The target is Type 2 DNA topoisomerase 6 subunit A from Methanomicrobia, possibly a single domain of it.

Target sequence: MNEELGIPVAVFTDGDPWSYRIYASVAYGAIKSAHLSEFMATPAAKFLGLQPSDIVEYELSTDKLTEQDIGALRSELSDPRFESEYWKEQIQLQLDIGKKAEQQAFAGKGLDFVTEVYLPNRLKEMGMI

Starting nanobody (numbered sequentially along the chain, like the target): QVQLQESGGGLVQAGGSLRLSCAASGSISDIRYMGWYRQAPGKQREFVAISNRENGDYAGSVKGRFTISRDNAKNTVYLQMNSLEPEDTAVYYCNVRLRYRSYWGQGTQVTVSA

Folding the sequences together gives this model.
Amino acid sequence: MNEELGIPVAVFTDGDPWSYRIYASVAYGAIKSAHLSEFMATPAAKFLGLQPSDIVEYELSTDKLTEQDIGALRSELSDPRFESEYWKEQIQLQLDIGKKAEQQAFAGKGLDFVTEVYLPNRLKEMGMI
Amino acid sequence: QVQLQESGGGLVQAGGSLRLSCAASGSISDIRYMGWYRQAPGKQREFVAISNRENGDYAGSVKGRFTISRDNAKNTVYLQMNSLEPEDTAVYYCNVRLRYRSYWGQGTQVTVSA
């Protein structure tokens, strides 16, 4: 399931801070591993979503962030696995709007939206197709 | 690249109104959302409002007083600010998100006197 096997790995999770940590574990491994700095520059997996920006763009159904969610997001702003401009923007946006979403929030767009529109577009944006 | 032109700031008495606008130009292909942030002296920049093509969302402190709207044909976002309070005094920044990144305006000063 990595580049050694020639099979690209993509991750699609809920849009909350705990799910981003799952992605980071798949893509980079544990946060404390300084000897893995080369892996942090070349992630083993690509993040497809659910992005905080999807909440705004698609008007997804949401829950409010809890204080624990806010703490986790703020901790992620200092986490080297999330240092890219992409992640800084997405995490800060989520803190700004104060909302999180589950994948099921896409259901309001119709049964085929995720498979026919959202995921193919994200895969194309990430250069995977 | 994208250029953002903000306007509409100024000095107003408490209880008054202002309308900010921000026009996006340049290499614009697909604006995902547009929004407004503000920064008071000595404070961090804070979220004010954000709008996709049809609807907006607001910070709690401005909900009911401020209205965000867009003219999608002109790639312009507006912030109608009513019932202004001295605490609304800040530099207001436009933010525009395209597919891969966002852009920030230079800011426009809003000053609300008692």

All structures and effects described here are computed predictions, and real binding may differ.

## Design 1: position 33

What happens when the starting binder's Tyr33, in CDR1, changes to Lys?

Result: The calculation strongly disfavors it. Tyr33 rests against the target's Ser53, Val56 and Leu93, whereas the Lys variant has no reliably predicted pose. A flexible, charged chain is probably a poor substitute for a ring on this largely nonpolar patch. The starting design remains the current lead.

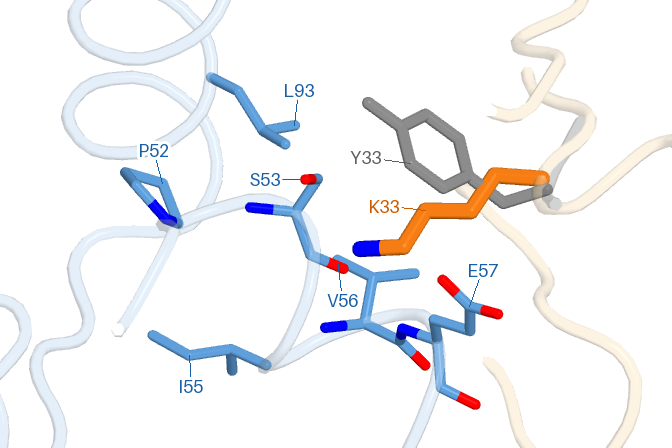
Tyr33 to Lys, laid onto the earlier pose near target Ser53, Val56 and Leu93, with the old side chain gray, the new one orange and target residues blue. Throughout, dashed lines are the polar contacts of just the one model drawn; the description keeps to bonds found in a majority of the models.

## Design 2: position 31

How does Ile31 to Ala, also in CDR1, fare?

Result: It ranks worse and is dropped. Ile31 has no consistent contact with the target, yet the Ala variant's placement becomes uncertain. The contacts do not explain this, though Ile31 may support the loop's shape.

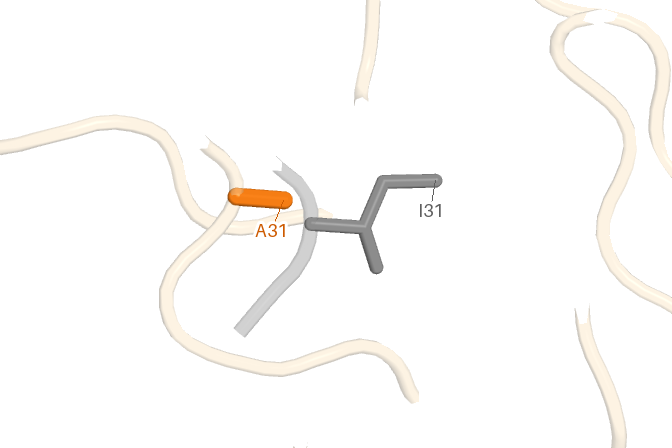
Ile31 to Ala, with no target residue close enough to be drawn.

## Design 3: position 50

What is the effect of Ile50 to Met in CDR2?

Result: This change is predicted to diminish binding greatly and is discarded. Ile50 lies against the target's Val56, but with Met the model finds no dependable arrangement. Both side chains are hydrophobic, so the longer, unbranched shape of Met may be the problem.

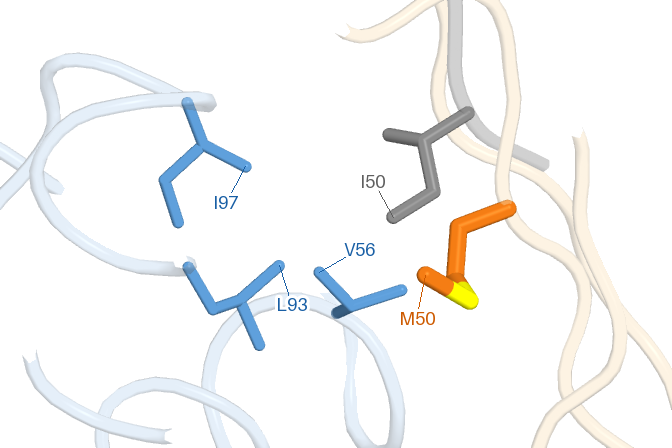
Ile50 to Met, near target Val56, Leu93 and Ile97.

## Design 4: position 97

How does the binder respond to Arg97 to Tyr in CDR3?

Result: It ranks far worse, so Arg97 stays. Arg forms a salt bridge with the target's Glu89, and the Tyr variant cannot be placed with confidence. A neutral, rigid ring probably suits this acidic site less well than a long, positive side chain.

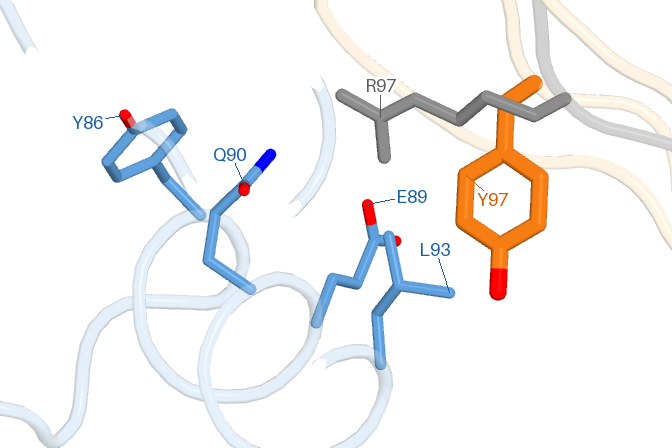
Arg97 to Tyr, near target Tyr86, Glu89, Gln90 and Leu93.

## Design 5: position 52

What does Asn52 to Arg do in CDR2?

Result: The ranking is about the same, and the change is not kept. Arg still touches the target's Val56 and Glu59, but gives up Asn's hydrogen bond to the Val56 backbone and approaches the like-charged target Lys99. The backbones of binder Arg53 and Glu54 gain hydrogen bonds to Glu59, while binder Asn55 loses its contacts there. These gains and losses appear to cancel.

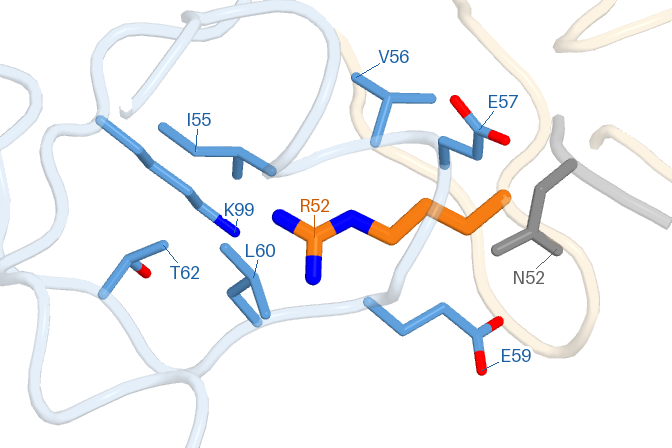
Asn52 to Arg, near target Val56, Glu57, Glu59 and Lys99.

## Design 6: position 99

What follows from reversing a CDR3 charge with Arg99 to Glu?

Result: The calculation favors it, and this design becomes the current lead. Arg99 has a salt bridge with the target's Glu125, while Glu only grazes target Tyr86 and Glu89, and the binder shifts. Binder Tyr33 and Asn52 gain hydrogen bonds to target Glu57, and binder Phe47 reaches target Ile97.

Three other binder contacts disappear: Arg32 with target Glu57, Tyr33 with target Leu93, and Asn52's hydrogen bond to the target Val56 backbone. Since Glu99 touches so little, the benefit probably comes from the new pose.

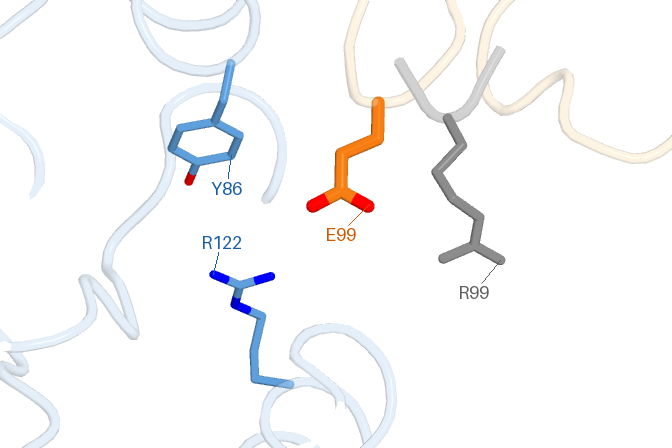
Arg99 to Glu, with the old binder laid onto the new pose near target Tyr86 and Arg122.

## Design 7: position 52

With Glu99 in place, how does the binder's Asn52 to Val fare?

Result: Val is predicted to boost binding and is carried into the current lead. Asn hydrogen-bonds to the side chain and backbone of target Glu57. Val instead nestles against target Val56 and Glu57, and the pose moves again.

Binder Arg32 recovers its salt bridge to Glu57. Binder Tyr33 trades its contacts with Val56 and Glu57 for packing and a hydrogen bond at target Glu89, and binder Arg97 leaves target Leu93. A compact nonpolar group may seat CDR2 better, helping its neighbours find these partners.

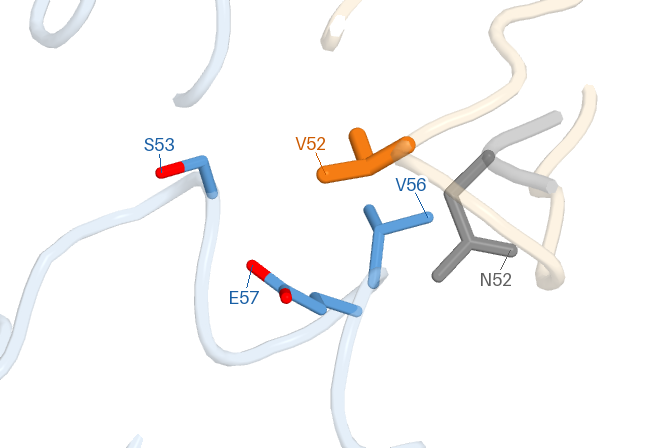
Asn52 to Val, near target Ser53, Val56 and Glu57.

## Design 8: position 32

What comes of Arg32 to Lys in CDR1?

Result: It ranks better and takes over as the current lead. Lys keeps both of Arg's salt bridges, to target Glu57 and Glu125, but lacks its hydrogen bond to target Ser53. Binder Arg97 also loses its salt bridge to target Glu89. These losses do not explain the improvement, although the slimmer Lys may fit more easily between the two glutamates.

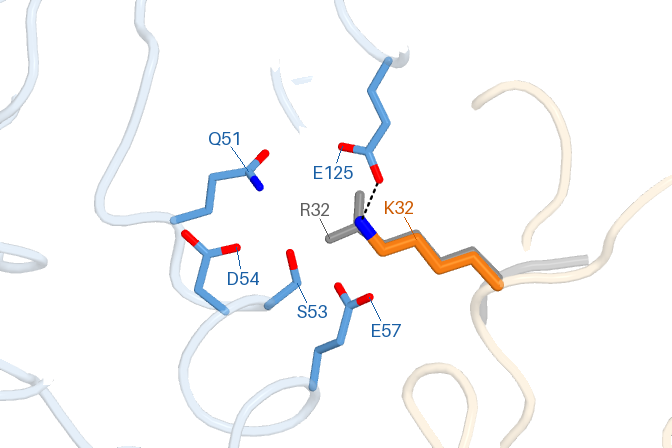
Arg32 to Lys, near target Ser53, Glu57 and Glu125.

## Design 9: position 32

What happens at the same binder position with Lys32 to Ser?

Result: Predicted binding is sharply diminished, so Lys32 is retained. Ser makes no lasting contact, and the salt bridges to target Glu57 and Glu125 both vanish. Together with the Arg and Lys designs, this suggests that the site needs positive charge on a side chain long enough to deliver it.

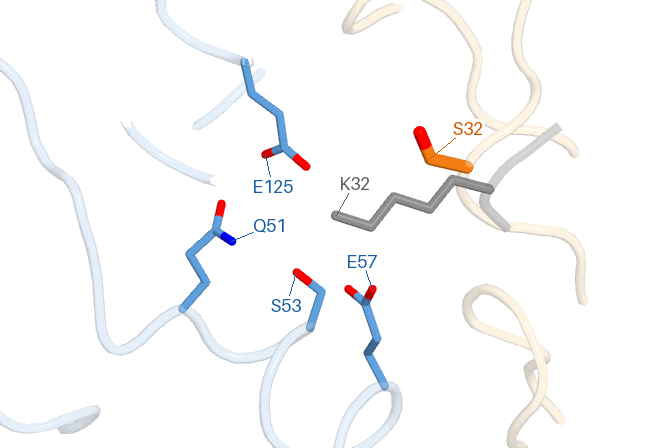
Lys32 to Ser, near target Ser53, Glu57 and Glu125.

## Design 10: position 52

How does Val52 to Tyr in CDR2 compare with the current lead?

Result: It ranks far worse and is set aside. Tyr keeps Val's contacts with target Val56 and Glu57 and adds target Ser53, but binder Lys32 loses both salt bridges. The broad ring probably crowds the space Lys32 needs, so an extra contact here comes at the expense of a neighbour.

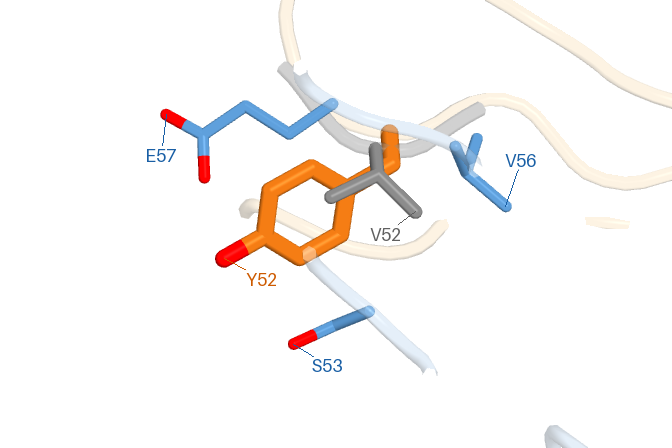
Val52 to Tyr, near target Ser53, Val56 and Glu57.

## Design 11: position 52

And how does the binder's Val52 to Ser compare?

Result: The calculation disfavors it, leaving Val52 in place. Ser touches target Glu57 but no longer Val56, and the pose shifts. Binder Tyr33 and Ile50 move onto Val56, and Tyr33 gains a hydrogen bond to Glu57 while losing its hydrogen bond to target Ser53 and its packing on target Glu89. Binder Lys32 loses its bridge to Glu57. Ser seems too small and polar to hold the arrangement that Val supports.

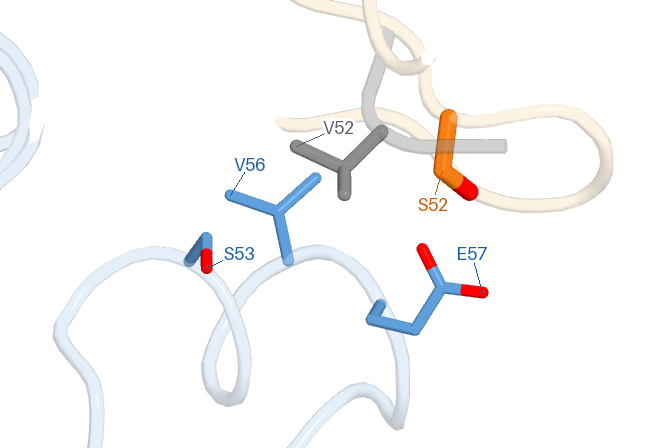
Val52 to Ser, near target Ser53, Val56 and Glu57.

## Design 12: position 50

What is the effect of Ile50 to Leu in CDR2?

Result: The calculation is essentially indifferent, and Ile50 stays. In the current lead's pose, Ile lies against the target's Leu93, and Leu does the same. Either branched hydrophobic side chain appears to serve. Met was tried in an earlier pose, so that comparison is indirect.

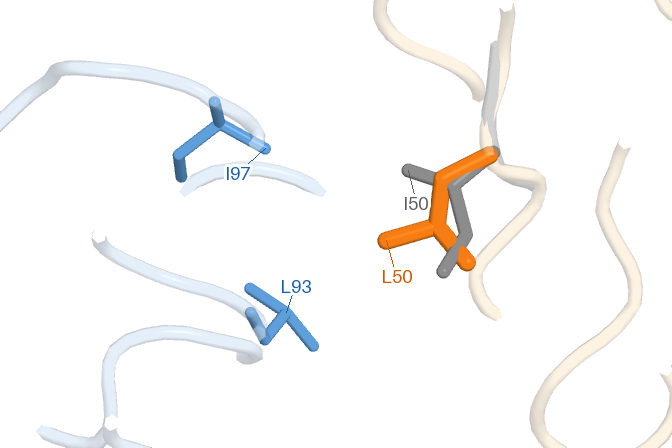
Ile50 to Leu, near target Leu93 and Ile97.

## Design 13: position 33

What does removing a CDR1 hydroxyl with Tyr33 to Phe do?

Result: Predicted binding is about unchanged, and the current lead keeps Tyr. Phe preserves the packing against target Ser53, Glu89 and Leu93 but loses the hydrogen bonds to target Ser53, Glu89 and Gln90. Binder Asp57 gains a contact with target Ile97. Considered alongside the Lys design, this suggests that the ring matters more than its hydroxyl.

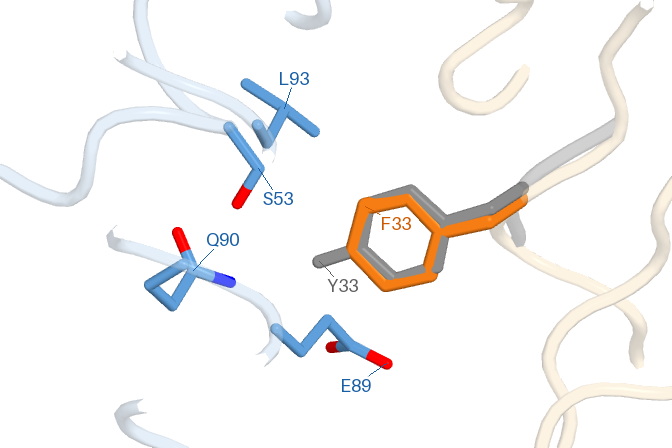
Tyr33 to Phe, near target Ser53, Glu89, Gln90 and Leu93.

## Design 14: position 53

How does the binder's Arg53 to Tyr, in CDR2, fare?

Result: It ranks level with the current lead and is not adopted. Both side chains lie against target Glu57, but only Arg forms a salt bridge with it. That bridge may be dispensable because binder Lys32 already pairs with the same glutamate.

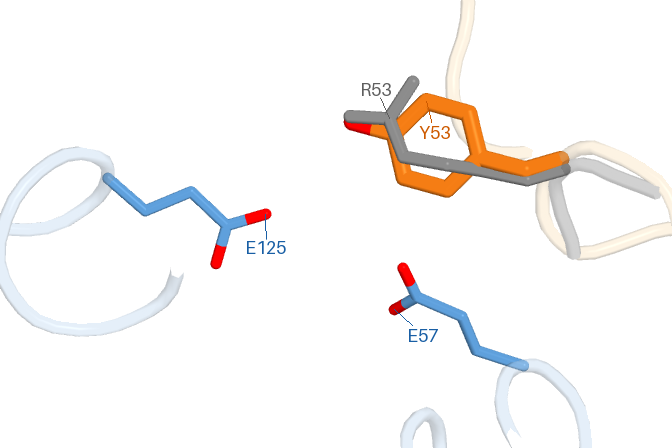
Arg53 to Tyr, near target Glu57 and Glu125.

## Design 15: position 100

What happens with Tyr100 to His in CDR3?

Result: The ranking hardly moves, so Tyr100 remains. Tyr rests on the target's Glu85, Tyr86 and Glu89. His keeps the first two contacts and hydrogen-bonds to Glu89, while binder Asp57 picks up target Ile97. The smaller, more polar ring seems to cover this helix about as well.

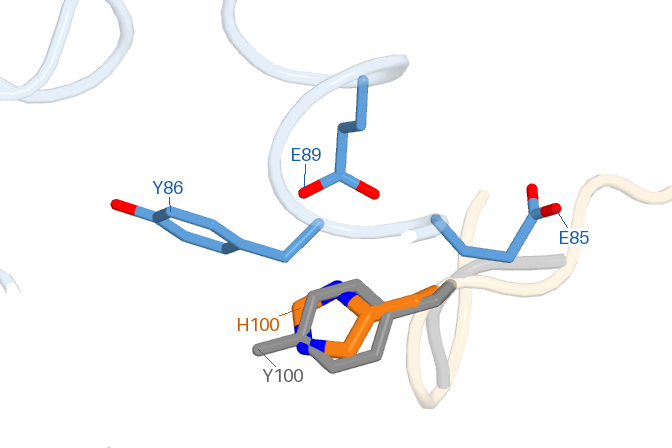
Tyr100 to His, near target Glu85, Tyr86 and Glu89.

## Design 16: position 57

What comes of the binder's Asp57 to Gly in CDR2?

Result: The effect on predicted binding is neutral, and the change is left out. Asp touches target Val56 and forms a salt bridge with target Lys99, whereas Gly only brushes Val56. The bridge apparently adds little, perhaps because water competes for both charges.

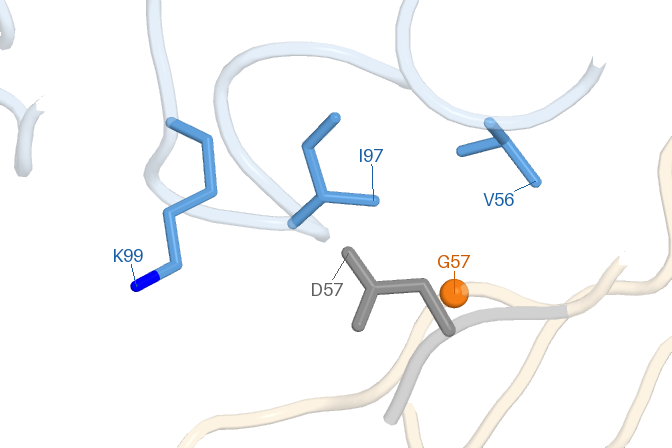
Asp57 to Gly, near target Val56, Ile97 and Lys99.

## The best design

Design 8 is the best overall, combining Arg99 to Glu, Asn52 to Val and Arg32 to Lys. It ranks far better than the starting nanobody, and its interface is predicted with confidence.

Final sequence: QVQLQESGGGLVQAGGSLRLSCAASGSISDIKYMGWYRQAPGKQREFVAISVRENGDYAGSVKGRFTISRDNAKNTVYLQMNSLEPEDTAVYYCNVRLEYRSYWGQGTQVTVSA

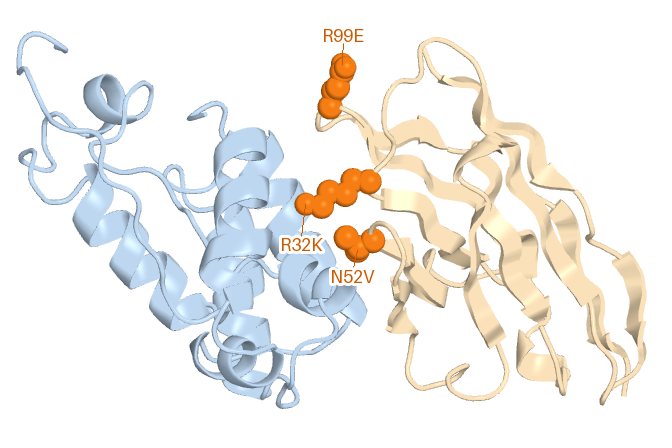
The whole final complex, with the target pale blue, the binder pale orange and side chains that differ from the start as orange spheres.

## What this target wants

The predictions favor a long, positive side chain at binder position 32, with Lys ahead of Arg, bridging target Glu57 and Glu125. They favor an aromatic ring at binder position 33 against target Ser53, Glu89 and Leu93. In CDR2, they prefer compact, branched hydrophobic residues: Val52 against target Val56 and Glu57, and Ile or Leu at position 50 against target Leu93.

In CDR3, Arg97 is preferred to Tyr and ends up paired with target Asp96. Positive charge is not favored everywhere on this acidic surface, since Glu ranks above Arg at binder position 99. The binder's framework residues Tyr37 and Phe47 also contact Asp96, but their importance is untested. Binder positions 53, 57 and 100 each tolerate the one alternative tried.

The binder changes to avoid, by these calculations, are Ala at 31, Ser at 32, Lys at 33, Met at 50, Tyr or Ser at 52, and Tyr at 97.